How does an antibody grip a surface where acidic side chains lie beside greasy ones and a glycine-rich loop offers little but backbone? Charged groups are costly to pull out of water, hydrophobic groups need a close fit, and bare backbone calls for well-placed hydrogen bonds. This site on the bacterial nucleoid-associated protein GTN53_24590 poses all three problems.

The target sequence is: MAKMPNMNQIMKMAQDMSRKMEEQMDAIEVEGNAGGGMVKVTMNGHKNVLGVEISKEVVDPEDIEMLQDLVTAAVNDALAKVDEQMKDSVGLPGGLPGMPDGFPFPGM

The starting binder, an antibody Fv, is: VH: EVQLVESGGGLVQPGGSLRLSCAASGFTSNYYIMHWVRQAPGKGLEWVASILAKNLKTSYADSVKGRFTISADTSKNTAYLQMNSLRAEDTAVYYCARLEFPTRGNLHDRFYWGQGTLVTVSS VL: DIQMTQSPSSLSASVGDRVTITCRASQSTSLNVAWYQQKPGKAPKLLIYSTTILDSGVPSRFSGSRSGTDFTLTISSLQPEDFATYYCQQSSELPLTFGQGTKVEIK

Folding the sequences together gives this model.
């Protein structure tokens, strides 16, 4: 009685997990924030920036460096939140939905 | 080393006025929001007012709107809270709390607090 | 407005105990959540900012974490000097809002 999956079954499992991971990452949406809300960045699980909101109060043509620092901080805040939410997903039994414990992520 | 020192608290009768000051020292950035946060005796923390140092834009809690005015003199590194038409429920320790904007050296919002000044509104 | 609902309101624990305090935001926030310790007659002292970052000089037994809208302060091994009231605070938007506080008493 064969108890080992064949190569086609392994590849299909990997493809199914990759697709579910992509769907999970698409569903994640977070907001990064800096300067007490003066700059906000919206980001998805793929770490694509979906939008940037900048309050007029922090836009000064004579001081672009402040705005650059605020945008940098807001992006980094969003990136950290995406990473933390990915840890929440992976921290479930079996990691991402439908993924067995210890099964390596394809494409990481 | 940074420091915030509140002053101007005291005993005042209902309907009276008082002006609080928050003197800042040791800060090297002009990019911050100054907040006033109060704590009634035995109670939690309540946000009162904010001012953005860059353009002096202000915000107020509904409970104080129309009675309190936050202002700042950035050349003196000092923020103020003018409190008019004081009520017994305004009795609290008033803290200034400074939100420093991110910089290359610390890319996170971070609060600094003063030690507070007591305002007592009593007949 | 973002409401921060803190629990428990008080607790008693022994030296060496692990203590956990939770603060739930009424809606999604950024990671701009801070934890403060306050002793009687003193100003709030910053422990943790940006959800997980330990402020300078704060003992490593303090830590912060998040799961969804639940933010947690943990003291891994309670010490006698940790008797205080603890507050969470969000600064993603005005009004700034605080949890109601958790009084920690040492048995």
């Amino acid at each position: 009685m064969a108890k080992m999956p064949n190569m086609n079954q392994i590849m299909k499992m990997a493809q199914d997990m990759s697709r579910k991971m992509e769907e999970q990452m698409d569903a994640i949406e977070v907001e990064g924030n800096a300067g007490g809300g003066m700059v906000k960045v919206t980001m998805n699980g793929h770490k694509n920036v979906l939008g940037v909101e900048i309050s007029k109060e922090v836009v000064d043509p004579e001081d672009i460096e402040m705005l650059q620092d605020l945008v940098t901080a807001a992006v980094n805040d969003a990136l950290a939140k995406v990473d933390e939410q990915m840890k929440d997903s992976v921290g479930l039994p079996g990691g991402l939905p439908g993924m067995p414990d210890g099964f390596p992520f394809p494409g990481m | 080393e940074v420091q915030l020192v509140e002053s101007g608290g005291g005993l005042v009768q209902p309907g009276g006025s008082l002006r609080l000051s928050c003197a800042a020292s040791g800060f090297t950035s002009n990019y911050y929001i100054m907040h006033w946060v109060r704590q009634a005796p035995g109670k939690g923390l309540e946000w009162v007012a904010s001012i953005l140092a860059k353009n002096l834009k202000t915000s107020y809690a509904d409970s104080v709107k129309g009675r309190f005015t936050i202002s700042a003199d950035t050349s003196k590194n000092t923020a103020y809270l003018q409190m008019n038409s004081l009520r017994a429920e305004d009795t609290a320790v008033y803290y200034c709390a400074r939100l420093e904007f991110p910089t290359r050296g610390n890319l996170h919002d971070r609060f600094y607090w003063g030690q507070g000044t007591l305002v007592t509104v009593s007949s | 407005d973002i409401q921060m609902t803190q629990s428990p309101s008080s607790l008693s624990a022994s030296v060496g105990d692990r203590v956990t305090i939770t603060c739930r935001a009424s809606q999604s926030t950024s990671l701009n959540v801070a934890w403060y310790q306050q002793k009687p007659g003193k100003a709030p002292k910053l422990l943790i900012y940006s959800t997980t970052i330990l402020d300078s000089g704060v003992p490593s037994r303090f830590s912060g974490s998040r799961s969804g809208t639940d933010f947690t302060l943990t003291i891994s091994s309670l010490q006698p000097e940790d008797f205080a009231t603890y507050y969470c605070q969000q600064s993603s938007e005005l009004p700034l809002t605080f949890g109601q506080g958790t009084k920690v008493e040492i048995k």

Binder residues are marked heavy or light, and numbering runs sequentially along each chain, not by an antibody scheme. Every structure and every effect on binding here comes from computation, not experiment. Each design is compared with the working design, the best one so far.

Does heavy K57E make the binder stick better to the target? No, predicted binding gets worse. Heavy K57, in CDR-H2, lies against target E57 and forms a salt bridge with it. The variant has no reliable modelled position, but a likely explanation is that glutamate turns this attraction into repulsion. The lysine stays.

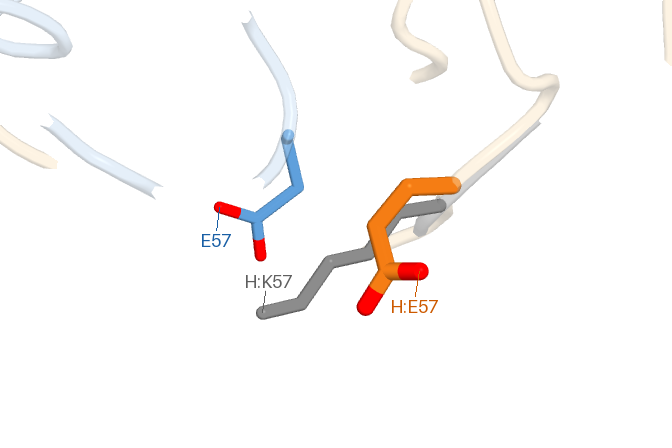
Heavy K57E is shown beside target E57, with the old side chain in gray, the new one in orange and the target in blue. These views use one predicted model apiece and draw its polar contacts as dashes; only those that persist from model to model count as bonds in the text.

Will the target be bound less tightly after heavy L99V? Yes, far less tightly, by prediction. Heavy L99, in CDR-H3, only grazes target G35 and G36, and the valine variant cannot be placed with confidence. Such light contact does not explain the loss; perhaps leucine supports the shape of its own loop in a way the shorter, beta-branched valine cannot.

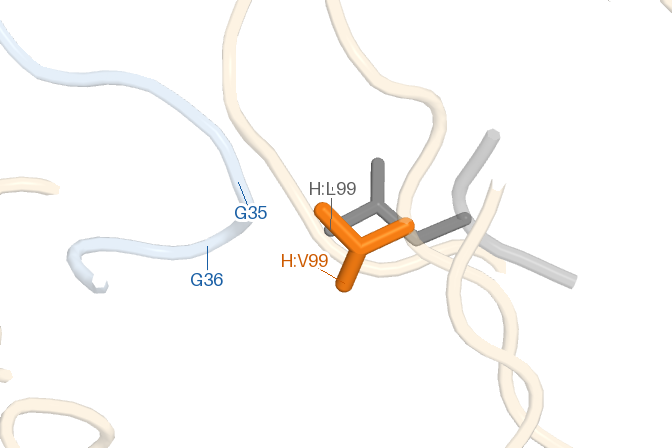
Heavy L99V is shown with target G35 and G36.

Is binding worse or better with heavy P102H? Far worse, in the model. This CDR-H3 proline rests on target L70 and A73, a hydrophobic patch on a helix. No dependable structure emerges with histidine. Proline is compact and restrains the backbone, so a larger, more polar ring may spoil both the fit and the loop's shape.

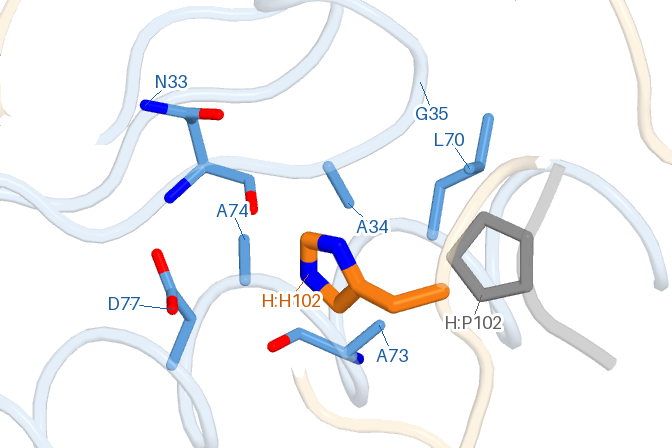
Heavy P102H is shown among target residues including G35, L70, A73 and D77.

Does heavy I33Y raise, lower or preserve binding? It roughly preserves predicted binding. At this CDR-H1 position, isoleucine and tyrosine alike just brush target G35, G36 and M38. Elsewhere, light R66 gains a hydrogen bond to the backbone of target K81 and light S67 gains one to target D88, while heavy K57 loses its packing against target E57. These shifts bring no clear advantage, and the starting binder remains the working design.

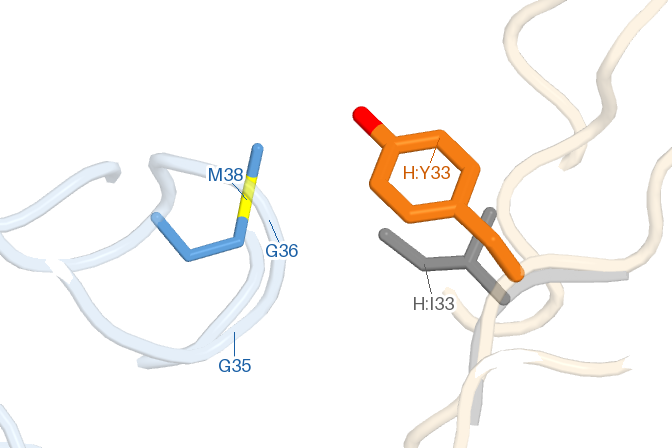
Heavy I33Y is shown with target G35, G36 and M38.

Does heavy F101S help the binder hold the target? No, computed binding is much worse. Heavy F101, in CDR-H3, lays its ring against target G35 and L70. The serine variant yields no trustworthy arrangement, probably because a small polar side chain cannot cover the surface that the ring does.

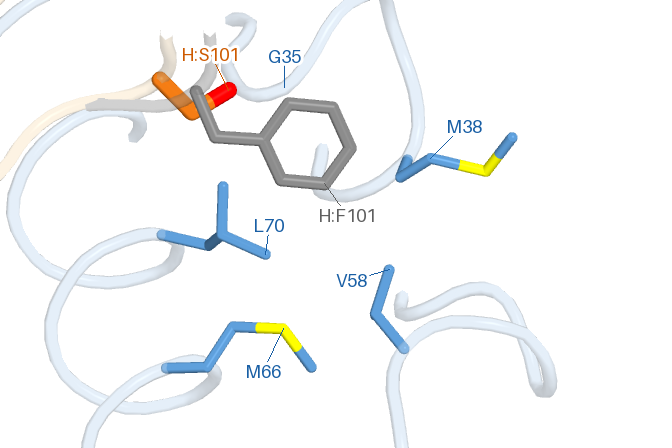
Heavy F101S is shown with target G35, M38, V58, M66 and L70.

Will the grip loosen after heavy K54S? No, it is predicted to be about as tight. Heavy K54, in CDR-H2, packs against target D60 and forms a salt bridge with it. Serine gives that up and instead hydrogen-bonds to the backbone of target E57. The new bond may offset the loss, or the bridge may be worth little. With no gain, the swap is not kept.

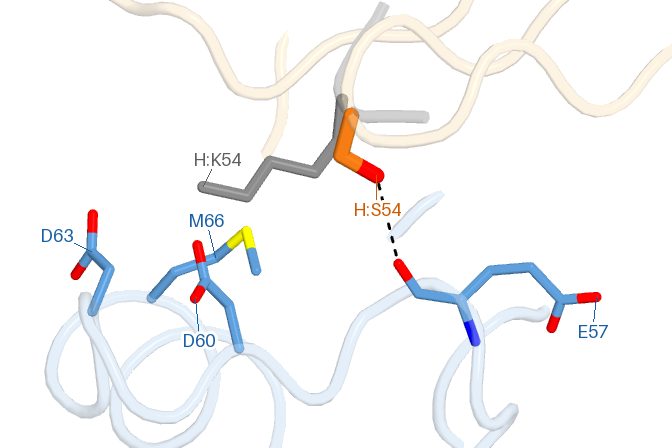
Heavy K54S is shown with target E57, D60, D63 and M66.

Is binding worse or better with heavy F101L? The prediction is far worse. The phenylalanine that meets target G35 and L70 gives way to another hydrophobic residue, yet the complex can no longer be modelled reliably. Greasiness alone seems insufficient: the ring's size and flat face probably matter, especially against a glycine, whose backbone can be approached closely.

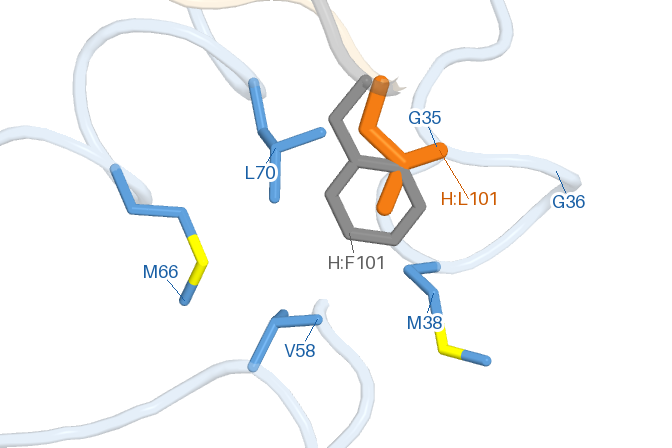
Heavy F101L, laid onto the earlier design's pose, is shown with target G35, G36, M38, V58, M66 and L70.

Does heavy F101D raise, lower or preserve binding? It lowers predicted binding sharply, and the variant's placement is uncertain. Aspartate removes the ring from target G35 and L70 and would bring a negative charge to a nonpolar patch on an acidic surface. Since serine and leucine also do badly, the missing ring is the simplest shared explanation.

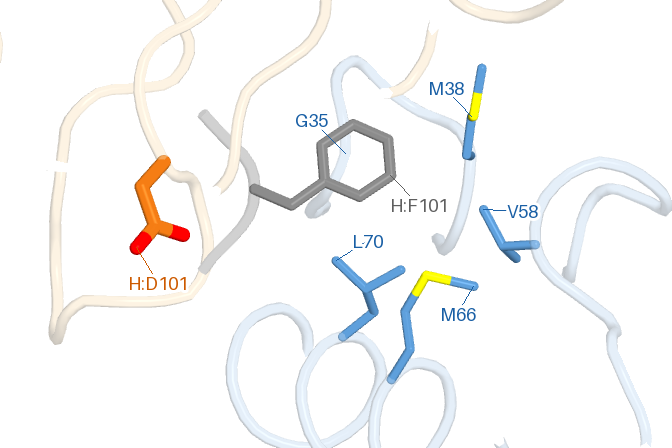
Heavy F101D is shown with target G35, M38, V58, M66 and L70.

Does light L31G make the binder stick better? Yes, predicted binding improves greatly. Light L31, in CDR-L1, presses on target A80 and K81, whereas glycine hardly reaches K81. Light S28 and T29 lose their hydrogen bonds to that lysine, the like charge of light R66 comes close to it, and heavy N55 leaves target E57. Meanwhile, heavy K54 gains a salt bridge to target D63.

These contacts, mostly losses, do not explain so large a gain. Removing the side chain may relieve crowding or free the loop, letting the whole antibody settle differently. Light L31G joins the working design.

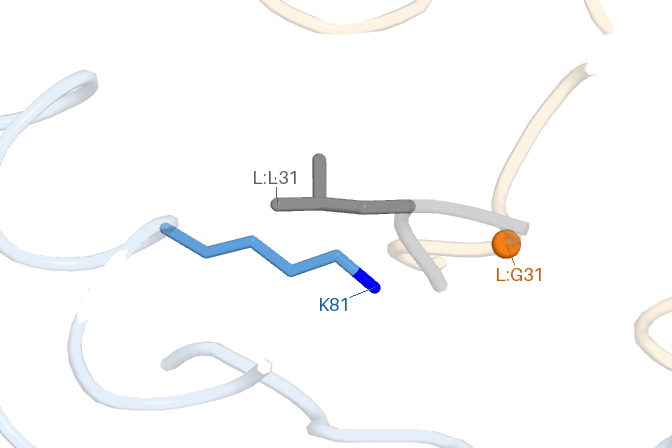
Light L31G is shown with target K81, the old binder laid onto the new pose.

Will the target be held less tightly after heavy Y31R? No, more tightly, according to the model. In CDR-H1, tyrosine hydrogen-bonds to target D63 and lies against D63 and M66. Arginine keeps the M66 contact and forms salt bridges with target D63, E65 and D69. Its long stem and positive tip appear well suited to a methionine flanked by acids. Packing also appears between heavy N55 and target E57, heavy F101 and target V58, and light R66 and target E84. The working design now carries light L31G + heavy Y31R.

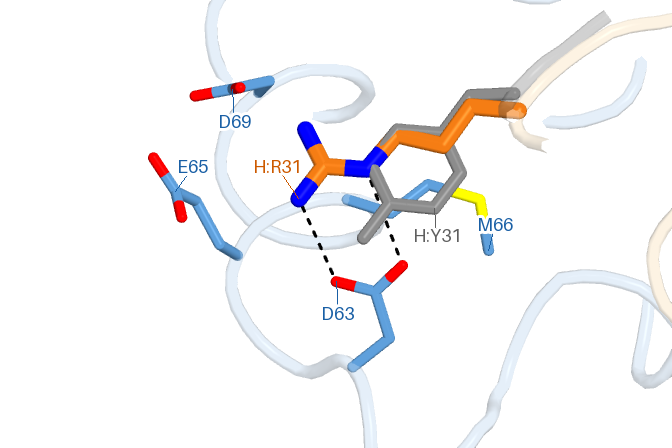
Heavy Y31R is shown with target D63, E65, M66 and D69.

Is binding worse or better with heavy N55K? Neither; the prediction is about unchanged. Asparagine at this CDR-H2 position leans on target E57, and lysine does the same without forming a salt bridge. Merely putting a positive charge near an acid does not seem to be enough, and the asparagine stays.

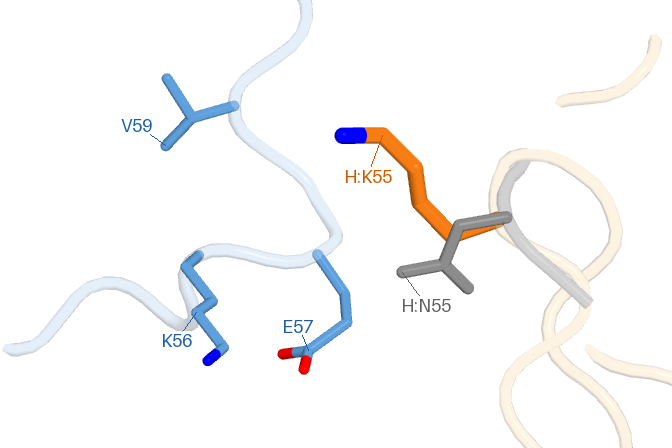
Heavy N55K is shown with target K56, E57 and V59.

Does light G31E raise, lower or preserve binding? It lowers computed binding. Where glycine only skims target K81, glutamate packs against target D77 and K81, and its backbone hydrogen-bonds to D77. Light N32 trades its hydrogen bond with target D77 for one with target N33, and light R66 loses its packing on target K81 and E84. An acid beside D77 may be unwelcome, but leucine also trails glycine here, which suggests that bulk itself is a problem. Glycine is retained.

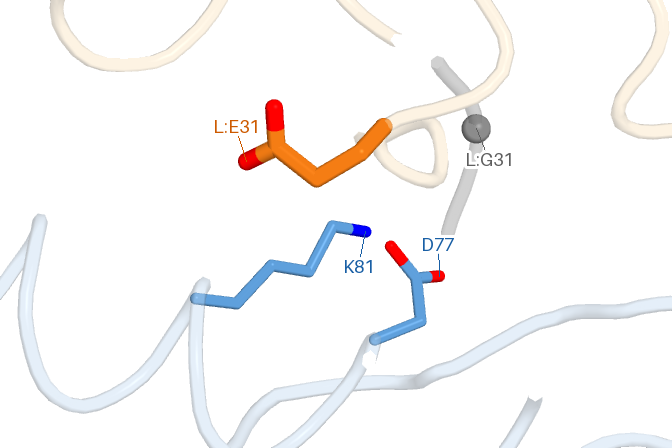
Light G31E is shown with target D77 and K81, the old binder laid onto the new pose.

Does heavy K54S improve binding in the present working design? No, predicted binding stays roughly where it is. The lysine now forms salt bridges with target D60 and D63 and lies against D63 and M66. Serine keeps only the M66 contact, while heavy R31 gains packing on target E65. The bridges seem to add little overall, perhaps because water competes well for these charges. The swap is set aside.

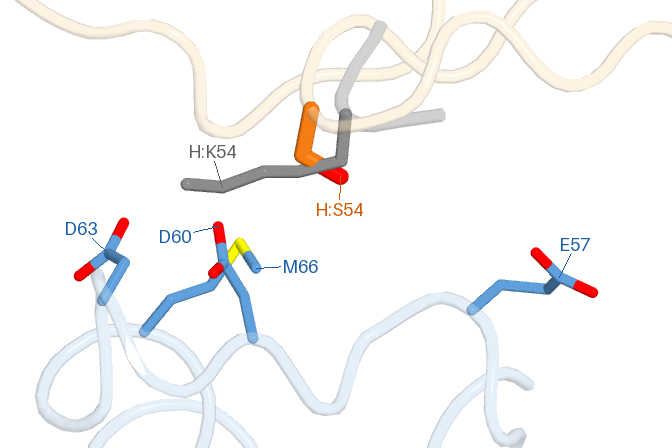
Heavy K54S is shown with target E57, D60, D63 and M66.

Will the target be bound less tightly after heavy N55S? No, about equally tightly in the model. Serine touches target E57 as asparagine does, although light R66 loses its packing against target K81. Together with the lysine result, this suggests that the contact depends little on the side chain. The working design is unchanged.

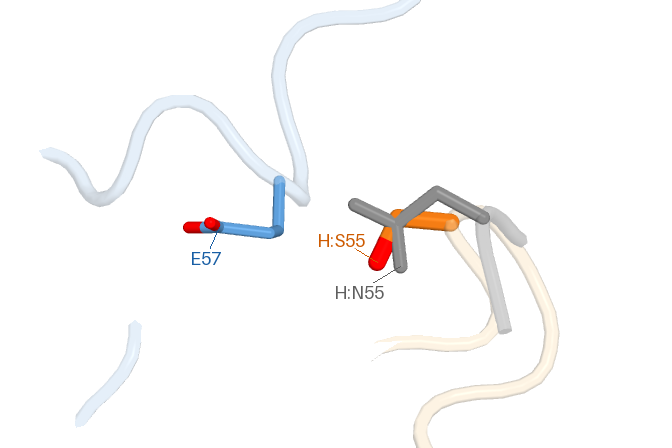
Heavy N55S is shown with target E57.

Is binding worse or better with heavy D109Y? It is predicted to be far worse. Heavy D109, in CDR-H3, nestles against target A34 and G35 and hydrogen-bonds to the backbone of G35 and G36. A short carboxylate is a natural partner for the exposed NH groups of a glycine loop. Tyrosine gives no reliable complex, presumably because it is too large and cannot reproduce those bonds. The aspartate stays.

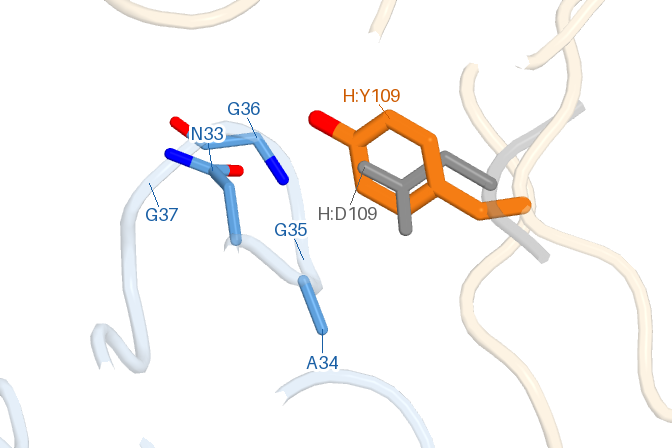
Heavy D109Y, laid onto the earlier design's pose, is shown with target N33, A34, G35, G36 and G37.

Does heavy I33L raise, lower or preserve binding? It leaves modelled binding about the same. Isoleucine makes glancing contact with target G35 and M38, while leucine settles against M38. The closer contact brings no clear benefit, so the swap is not adopted. As with tyrosine, there appears to be room for a different shape.

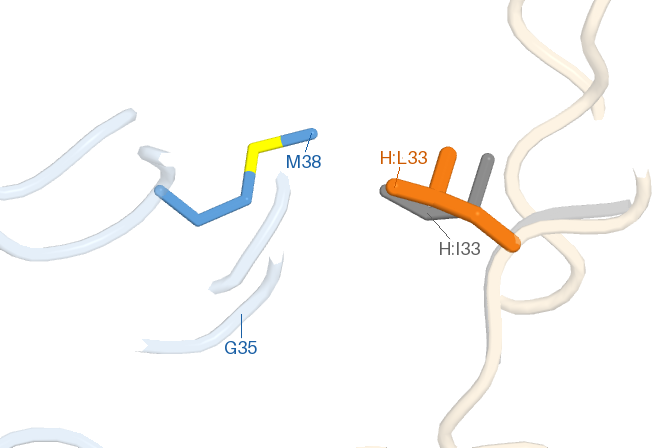
Heavy I33L is shown with target G35 and M38.

Does heavy K54N make the binder stick better? No, expected binding stays about level. Asparagine gives up the salt bridges to target D60 and D63, but hydrogen-bonds to D60 and packs against D60 and M66. Heavy R31 gains packing on target E65 and heavy N55 gains a hydrogen bond to the backbone of target E57, while heavy L107 loses its packing on target T72. A neutral polar residue again seems able to stand in for lysine, but the swap is not carried forward.

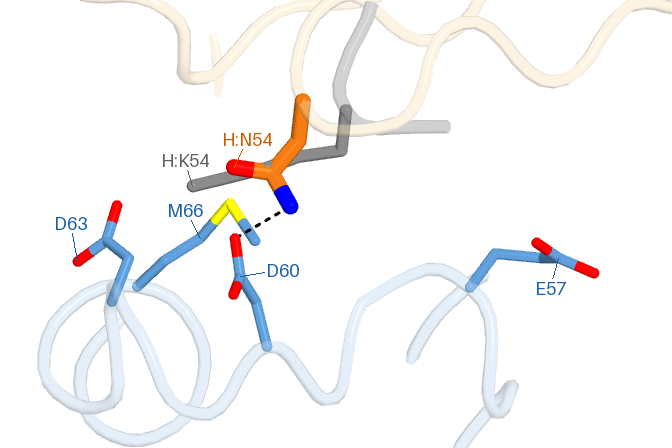
Heavy K54N is shown with target E57, D60, D63 and M66.

The best design overall is light L31G + heavy Y31R. It is predicted to bind far better than the starting binder, and its interface is modelled with confidence.

Its sequence is: VH: EVQLVESGGGLVQPGGSLRLSCAASGFTSNRYIMHWVRQAPGKGLEWVASILAKNLKTSYADSVKGRFTISADTSKNTAYLQMNSLRAEDTAVYYCARLEFPTRGNLHDRFYWGQGTLVTVSS VL: DIQMTQSPSSLSASVGDRVTITCRASQSTSGNVAWYQQKPGKAPKLLIYSTTILDSGVPSRFSGSRSGTDFTLTISSLQPEDFATYYCQQSSELPLTFGQGTKVEIK

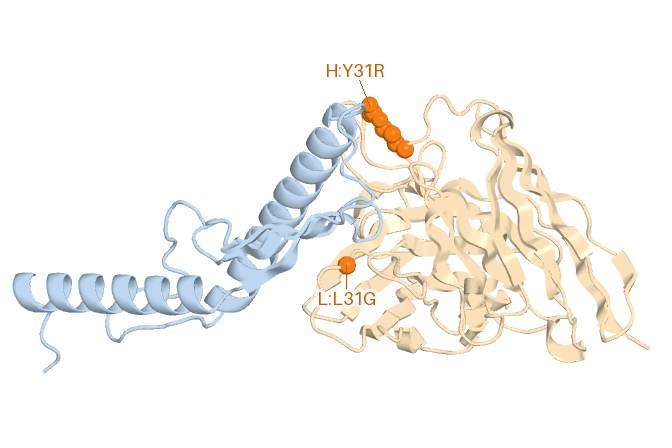
The whole final complex is shown with the target in pale blue, the binder in pale orange and the changed residues, light G31 and heavy R31, as orange spheres.

The predictions favor a binder anchored by CDR-H3 on the target's glycine loop and the neighboring hydrophobic patch. That means phenylalanine at heavy 101 against target G35, V58, M66 and L70, proline at heavy 102 against target L70 and A73, and aspartate at heavy 109 to meet the backbone of target G35 and G36. Leucine is preferred to valine at heavy 99, despite making little contact.

Around this core, they favor positive charge in particular places: arginine at heavy 31, facing target D63, E65 and D69, and lysine at heavy 57, facing target E57. At light 31, beside target K81, they favor glycine. Heavy 33, 54 and 55 tolerate the alternatives tried without benefiting from them. The changes to avoid, by these predictions, are losing the ring at heavy 101, shortening heavy 99, putting bulky rings at heavy 102 or 109, reversing the charge at heavy 57, and placing a sizable side chain at light 31.